# A nanobody against the strand and helix of a DUF1659 protein

A tyrosine sits on a short strand of our target, offering a binder both an aromatic ring to lean on and a hydroxyl for hydrogen bonding. Nearby runs a helix lined with valine, alanine and leucine. The target is a DUF1659 domain-containing protein from Lactobacillus, possibly just one domain of it, and the binder is a 126-residue nanobody.

Target sequence: MAFEKLSQSVQFNYVNEGKYGKNGKTREYKNVKFDAGADQLLTVGGALSNLMGDELGKATLITKHAIKKD

Starting nanobody: QVQLVESGGGLVQPGGSLRLSCAASGSDFRNSIMGWYRQAPGKQRELVAHIVGDLMTLYADSVKGRFTISRDNAKNTVYLQMNSLKPEDTAVYYCNEIQLNFGPGSYTGEGAKVSWGQGTQVTVSS

Co-folded model of the target and the binder:
Amino acid sequence: MAFEKLSQSVQFNYVNEGKYGKNGKTREYKNVKFDAGADQLLTVGGALSNLMGDELGKATLITKHAIKKD
Amino acid sequence: QVQLVESGGGLVQPGGSLRLSCAASGSDFRNSIMGWYRQAPGKQRELVAHIVGDLMTLYADSVKGRFTISRDNAKNTVYLQMNSLKPEDTAVYYCNEIQLNFGPGSYTGEGAKVSWGQGTQVTVSS
Repeated sequence: MAFEKLSQSVQFNYVNEGKYGKNGKTREYKNVKFDAGADQLLTVGGALSNLMGDELGKATLITKHAIKKD
Repeated sequence: QVQLVESGGGLVQPGGSLRLSCAASGSDFRNSIMGWYRQAPGKQRELVAHIVGDLMTLYADSVKGRFTISRDNAKNTVYLQMNSLKPEDTAVYYCNEIQLNFGPGSYTGEGAKVSWGQGTQVTVSS
């Protein structure tokens, strides 16, 4: 039996309590390549933080798998 | 120096289509975030779409299913295909580029350089 990756996305949560409240603002990128590295993803999240002026709070990788027979 | 030149804007009827282009020069195109933003009269500039190398894409909720961002590495050009246009899509559309700096501390965004195009007007009206 094996897992097969079906899809991957990353969610970046940005912190600015005055602007977004305590829950922040989440931006989700889809079609994330399966071999994406954590360093690559955090670099993107940080670059967006500079553009928007909001601190990157957390990043979450979401991966969907099929469970394959054999 | 990075230069970004937008084209393809214009006047179109509701339900119509436009394709915007953004030609980049002086950029490490494959290692950048390319994006489209828009600003309607009286509104703040908002993100429409990003494409990050060949790694991933993002769309604003208001354009999902109608707009497609793509790139052509041979031409250093990013595209925004806009279908099923609505009057609410009327805005000046700006291309931008964020050069990524991979290395220790990169997640802080330190050293990321941002460039903007001049903008192209899109008007959706009967």

However plausible they look, all the structures and binding effects here are computed, and none is measured.

The tyrosine is target Y29. In the starting model, the nanobody's CDR2 loop lies along its strand, while CDR1 and CDR3 cover the target helix from D39 to M52. Each design below alters the best one so far, called the incumbent, and its changes are carried forward only if it ranks higher.

## CDR3 and CDR1 along the helix

The first design is I98→R/Y107→I/V114→Q. In the incumbent's CDR3, I98 and V114 both rest on target L51, and Y107 lies against target L42. If the nanobody takes these changes, its complex is predicted to form less readily. The model finds no reliable arrangement for the pair, so there are no new contacts to read. Putting a charge and an amide beside a leucine may spoil a hydrophobic patch, though no single change can be blamed.

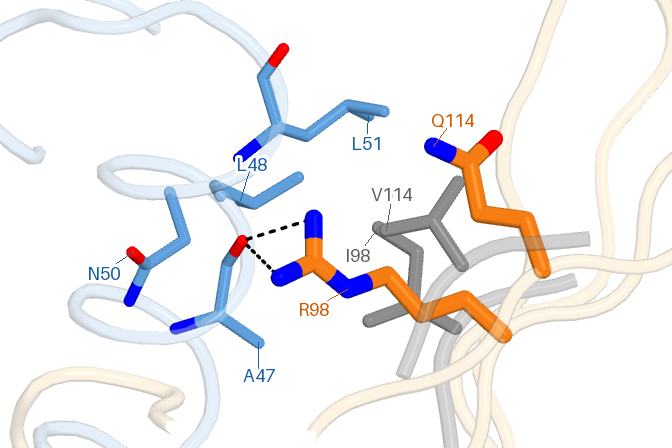
I98→R and V114→Q near target A47, L48, N50 and L51, with old side chains in gray, new ones in orange and target residues in blue. Throughout, dashed lines are the polar contacts of just the one model drawn; the text goes by what most predictions agree on, which may be fewer bonds.

I33→V shortens a CDR1 side chain that sits against target V44 and L48. Applied to the incumbent, it is predicted to be about neutral for binding. The valine only grazes those residues, and binder L58 loses contact with target E28. The position seems to tolerate looser packing from a smaller nonpolar residue.

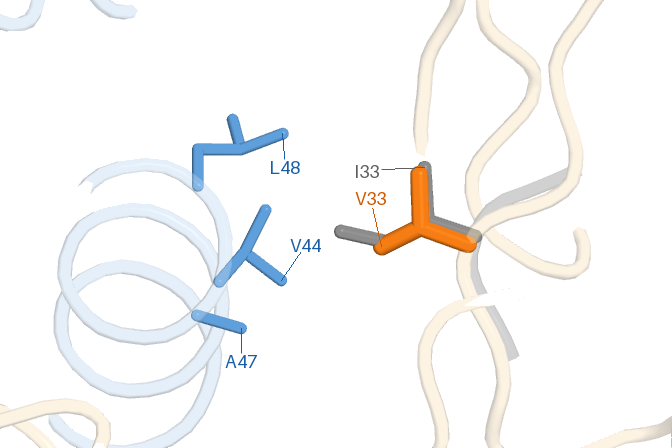
I33→V beside target V44, A47 and L48.

Y107→A removes the CDR3 ring that lies on target L42. Of the incumbent and this variant, neither is the clearly better predicted binder. Alanine still reaches target L42, suggesting that the useful part of this contact lies close to the backbone.

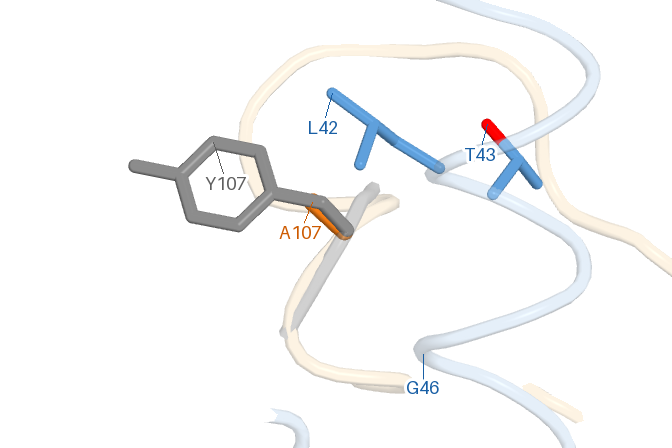
Y107→A beside target L42, T43 and G46.

I98→Q puts an amide where the nanobody's isoleucine meets target L51. The prediction classes it as roughly affinity-neutral. Glutamine settles against target A47 and hydrogen-bonds to its backbone, while binder I33, L58 and L100 lose touch with target V44, E28 and T43, respectively. The new bond may offset the lost packing.

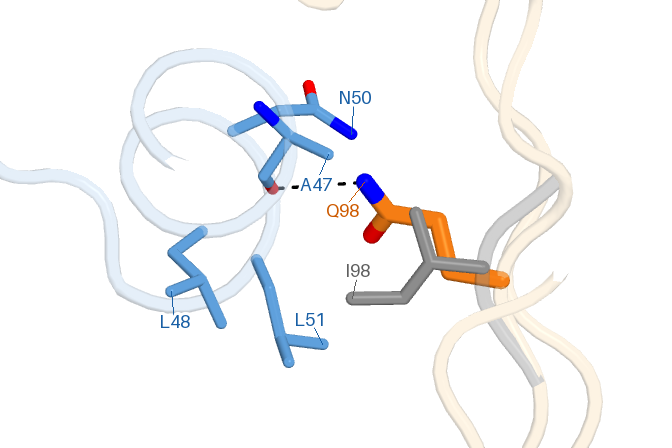
I98→Q with target A47, L48, N50 and L51.

F102→I replaces a CDR3 ring that covers target Q40 and T43, near the start of the helix. The computation leaves binding essentially unchanged. Isoleucine finds no lasting contact with the target, although binder Y107 picks up target D39. The ring's contact with these polar residues appears to be dispensable.

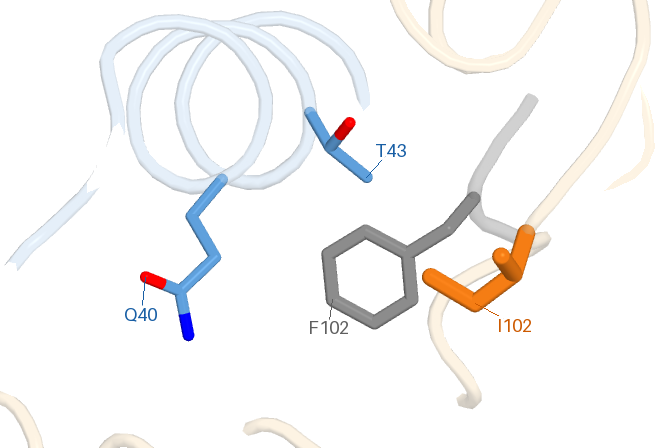
F102→I near target Q40 and T43.

## CDR2 and the middle of CDR3

L55→F/L58→P/T108→S involves both loops. Binder L55 makes a backbone-to-backbone hydrogen bond with target K33 and touches target A36. Binder L58 lies across target R27, E28 and Y29, and binder T108 skims target G46 and N50. After these changes, predicted affinity is lower, and the model cannot place the nanobody with confidence. Proline is a plausible culprit, since it lacks a backbone NH and fits poorly in strands, but this design does not isolate it.

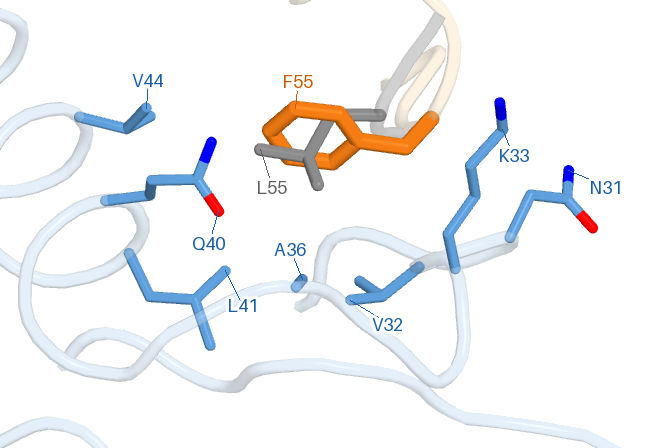
L55→F among target N31, V32, K33 and A36.

F102→D brings a negative charge to the position where the nanobody's ring meets target Q40 and T43. With this change, the complex is expected to form about as readily as before. Aspartate holds no persistent contact, while binder L55 gains one with target Q40. Since both a greasy and a charged replacement are tolerated, position 102 probably contributes little.

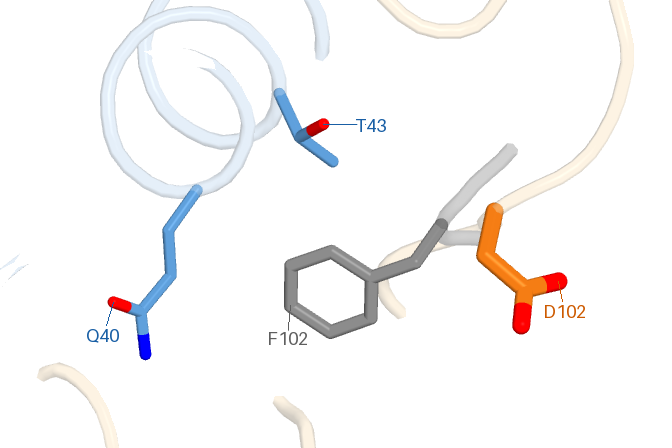
F102→D near target Q40 and T43.

N101→A trims the neighboring CDR3 residue, which only brushes target T43. Made in the incumbent, it neither favors nor disfavors predicted binding appreciably. Alanine brushes the same threonine, so the amide was probably doing little at the interface.

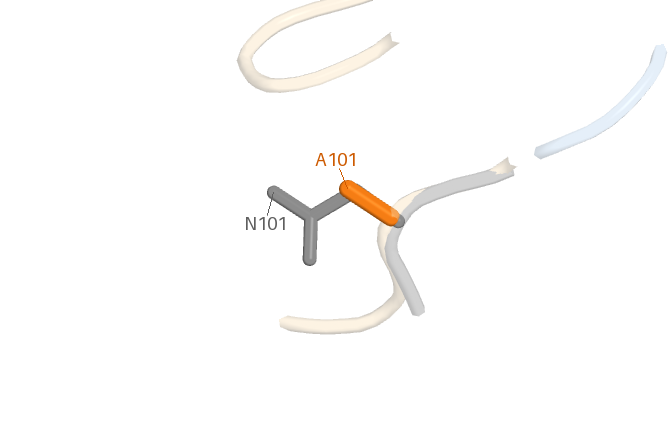
N101→A, with no target residue close enough to be drawn.

## Where CDR2 meets the strand

T57→A alters a binder residue that pairs its backbone with that of target K30 and also hydrogen-bonds to target N31. Between the incumbent and the variant, the better predicted binder is the incumbent. No dependable bound structure emerges for the variant. Alanine could in principle keep the backbone bond, so the cost may come from losing threonine's hydroxyl or its preference for an extended strand.

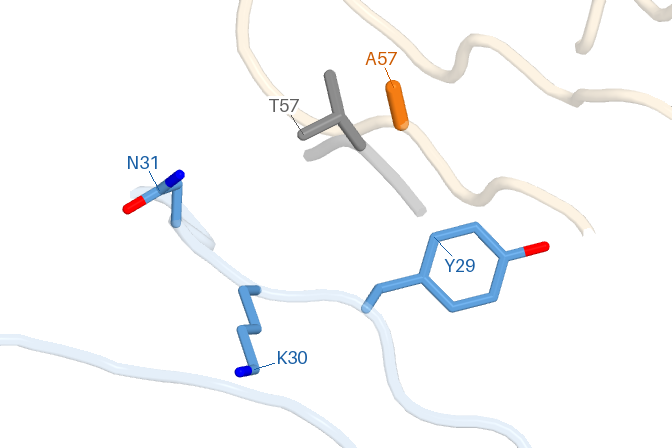
T57→A alongside target Y29, K30 and N31.

M56→F changes a binder side chain nestled among target V10, F12, Y29, V32, L41 and V44, where strands and helix meet. The change is computed to be affinity-reducing, and the nanobody's placement becomes uncertain. Methionine can bend to follow an irregular hydrophobic recess, whereas a wide, rigid ring probably cannot.

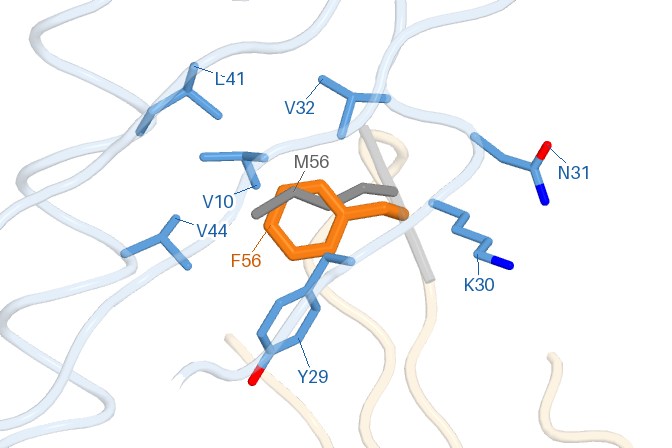
M56→F among target V10, Y29, V32, L41 and V44.

D54→E lengthens the binder residue that forms a salt bridge with target K33. Binding is predicted to stay about where it was. Glutamate keeps the charge but hardly reaches the lysine. The bridge may be worth little, as is common for charge pairs that compete with water.

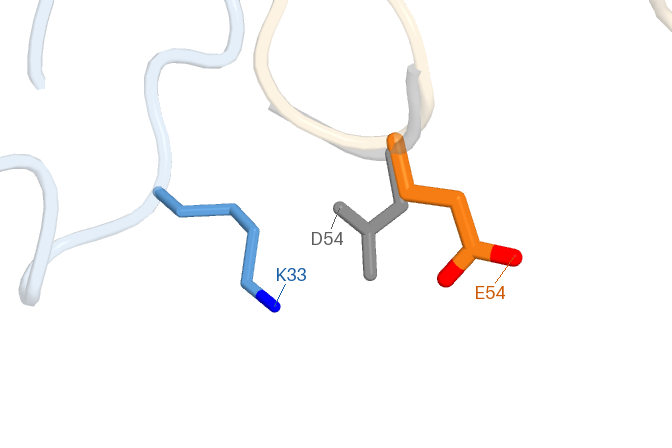
D54→E beside target K33.

L58→F puts an aromatic ring where the nanobody's leucine spans target R27, E28 and Y29. After this change, modelled affinity is higher, and the variant becomes the incumbent. Phenylalanine lies against target R27 and Y29 but not E28, and binder L100 loses target T43. The gain probably reflects the quality of the fit, since a flat ring suits both a tyrosine and the planar end of an arginine.

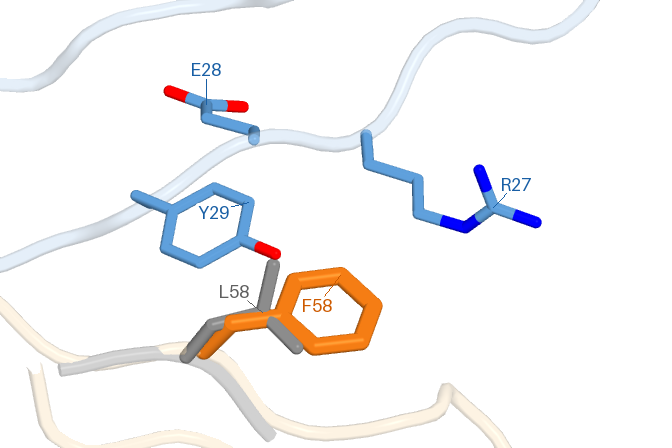
L58→F against target R27, E28 and Y29.

## Around target L51 and Y29

I98→V shortens the CDR3 residue on target L51 by one carbon. If the incumbent takes this change, its complex is predicted to form more readily, so V98 is carried forward with F58. Valine still touches target L51. Elsewhere, binder L55 trades its contacts with target K33 and A36 for a backbone hydrogen bond to target N31, and binder I33 leaves target V44. The smaller side chain may let the nanobody settle differently, but the local contacts do not explain the gain.

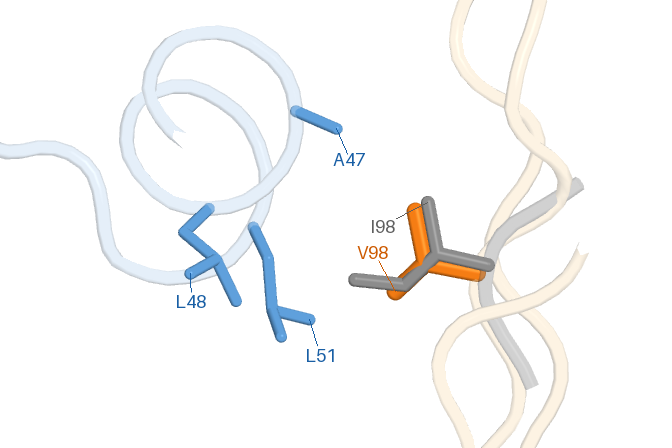
I98→V with target A47, L48 and L51.

F58→I exchanges the binder's ring on target R27 and Y29 for a side chain that branches next to the backbone. Applied to the incumbent, it strongly disfavors predicted binding, and F58 stays. Isoleucine keeps target Y29 but loses R27. Binder L55 switches its hydrogen bond from target N31 back to K33, while binder I33 regains target V44 and binder Y37 meets target L51. Leucine and phenylalanine both reach the arginine, which suggests that position 58 needs reach and shape as well as hydrophobicity.

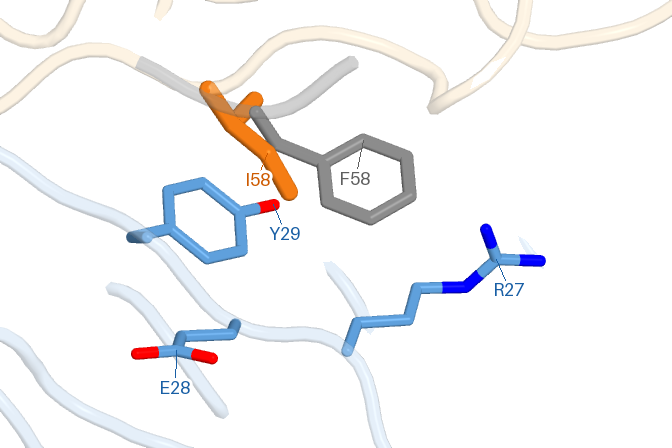
F58→I against target R27, E28 and Y29.

## Around target N31 and N50

In L55→I/T108→A/A112→S, the binder's old leucine has a backbone hydrogen bond to target N31, and its threonine skims target G46. Its alanine rests on target A47 and bonds through its backbone to target N50. Of the incumbent and this variant, the variant is the better predicted binder, and all three changes are kept.

Binder I55 retains its bond and now also presses against target N31, while binder A108 remains marginal. Binder S112 preserves alanine's contacts and adds a side-chain hydrogen bond to target N50, as binder G109 loses its own bond there. Binder Y37, H50 and V98 gain contacts with target L51, L48 and A47, respectively. A closer fit around the asparagines could explain the improvement, but the credit cannot be divided among the changes.

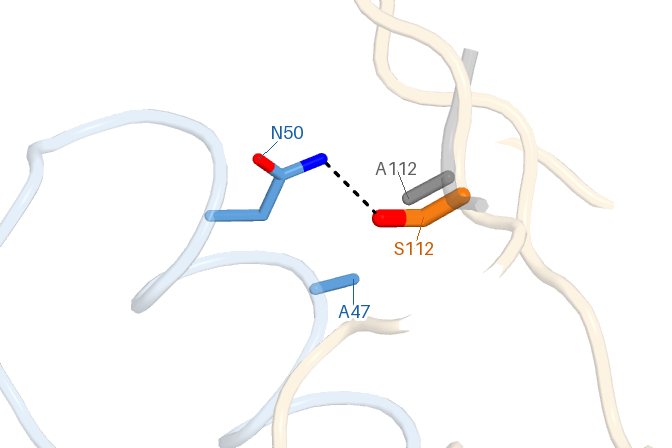
A112→S beside target A47 and N50.

## The helix face and the recess beside it

I33→R places a long, charged side chain where CDR1 touches target L48. The prediction classes it as strongly affinity-reducing, and no trustworthy bound arrangement is found. Valine was tolerated here, so the likely problem is forcing bulk and charge against a nonpolar stretch of helix.

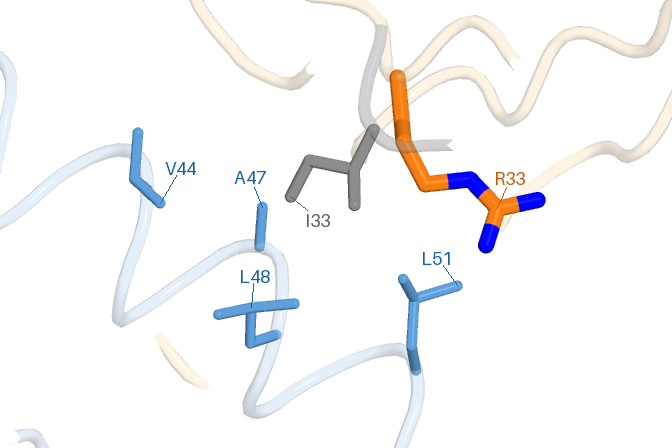
I33→R facing target V44, A47, L48 and L51.

M56→I alters the CDR2 methionine, which in the current incumbent contacts target Y29 and V32. The computation predicts weaker binding. Isoleucine touches the same residues, so the contacts alone do not explain the loss. Together with the phenylalanine result, it suggests that this recess prefers a flexible, unbranched chain.

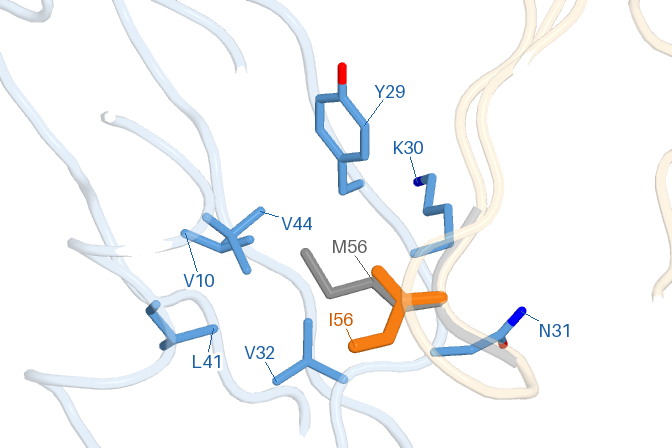
M56→I among target V10, Y29, V32, L41 and V44.

L100→W/S106→T/G109→N enlarges three CDR3 residues. Binder L100 rests on target V44, binder S106 touches and hydrogen-bonds to target T43, and binder G109 passes lightly over target G46, A47 and N50. After these changes, predicted affinity is far lower, and the incumbent stands.

Tryptophan covers target T43 and V44 and asparagine meets target A47, but threonine loses the hydrogen bond. Binder Y37 and N96 leave target L51 as binder H50 reaches it, and binder I55 gives up its bond to target N31 while gaining contact with target K33. The added bulk may shift the whole nanobody, though which change is responsible is unknown.

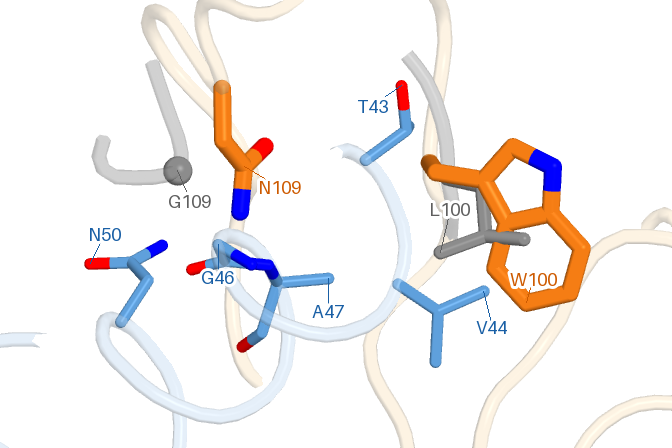
L100→W and G109→N along target T43, V44, G46, A47 and N50.

## The whole interface

The best design overall carries L55→I/L58→F/I98→V/T108→A/A112→S. It ranks far above the starting nanobody in predicted binding, and its interface is modelled with confidence.

Final nanobody: QVQLVESGGGLVQPGGSLRLSCAASGSDFRNSIMGWYRQAPGKQRELVAHIVGDIMTFYADSVKGRFTISRDNAKNTVYLQMNSLKPEDTAVYYCNEVQLNFGPGSYAGEGSKVSWGQGTQVTVSS

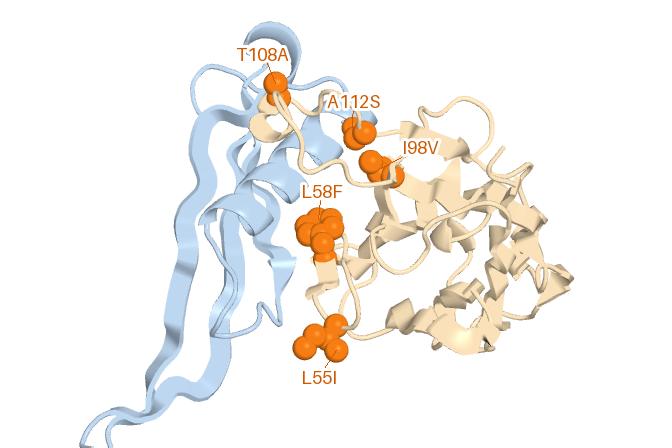
The final complex, with the target in pale blue, the binder in pale orange and the side chains that differ from the start as orange spheres.

Along the target's strand, the predictions favor a CDR2 that surrounds target Y29 with binder H50, V52, M56 and F58. Of the residues tried, they prefer flexible methionine at binder position 56, threonine at 57 where the backbone pairs with target K30, and an aromatic ring at 58 that reaches both target R27 and Y29.

On the helix, they favor compact nonpolar side chains: isoleucine or valine at binder position 33 near target L48, and valine at 98 against target A47 and L51. Binder I55, A108 and S112 are favored as a set, with I55 engaging target N31 and S112 engaging target N50. Binder positions 54, 101, 102 and 107 tolerate the single changes tried.

The predictions argue against arginine at binder position 33, phenylalanine or isoleucine at 56, alanine at 57 and isoleucine at 58. On the weaker evidence of combined changes, they also discourage proline in the CDR2 strand, charged and polar replacements together around target L51, and extra bulk where CDR3 runs close to the helix.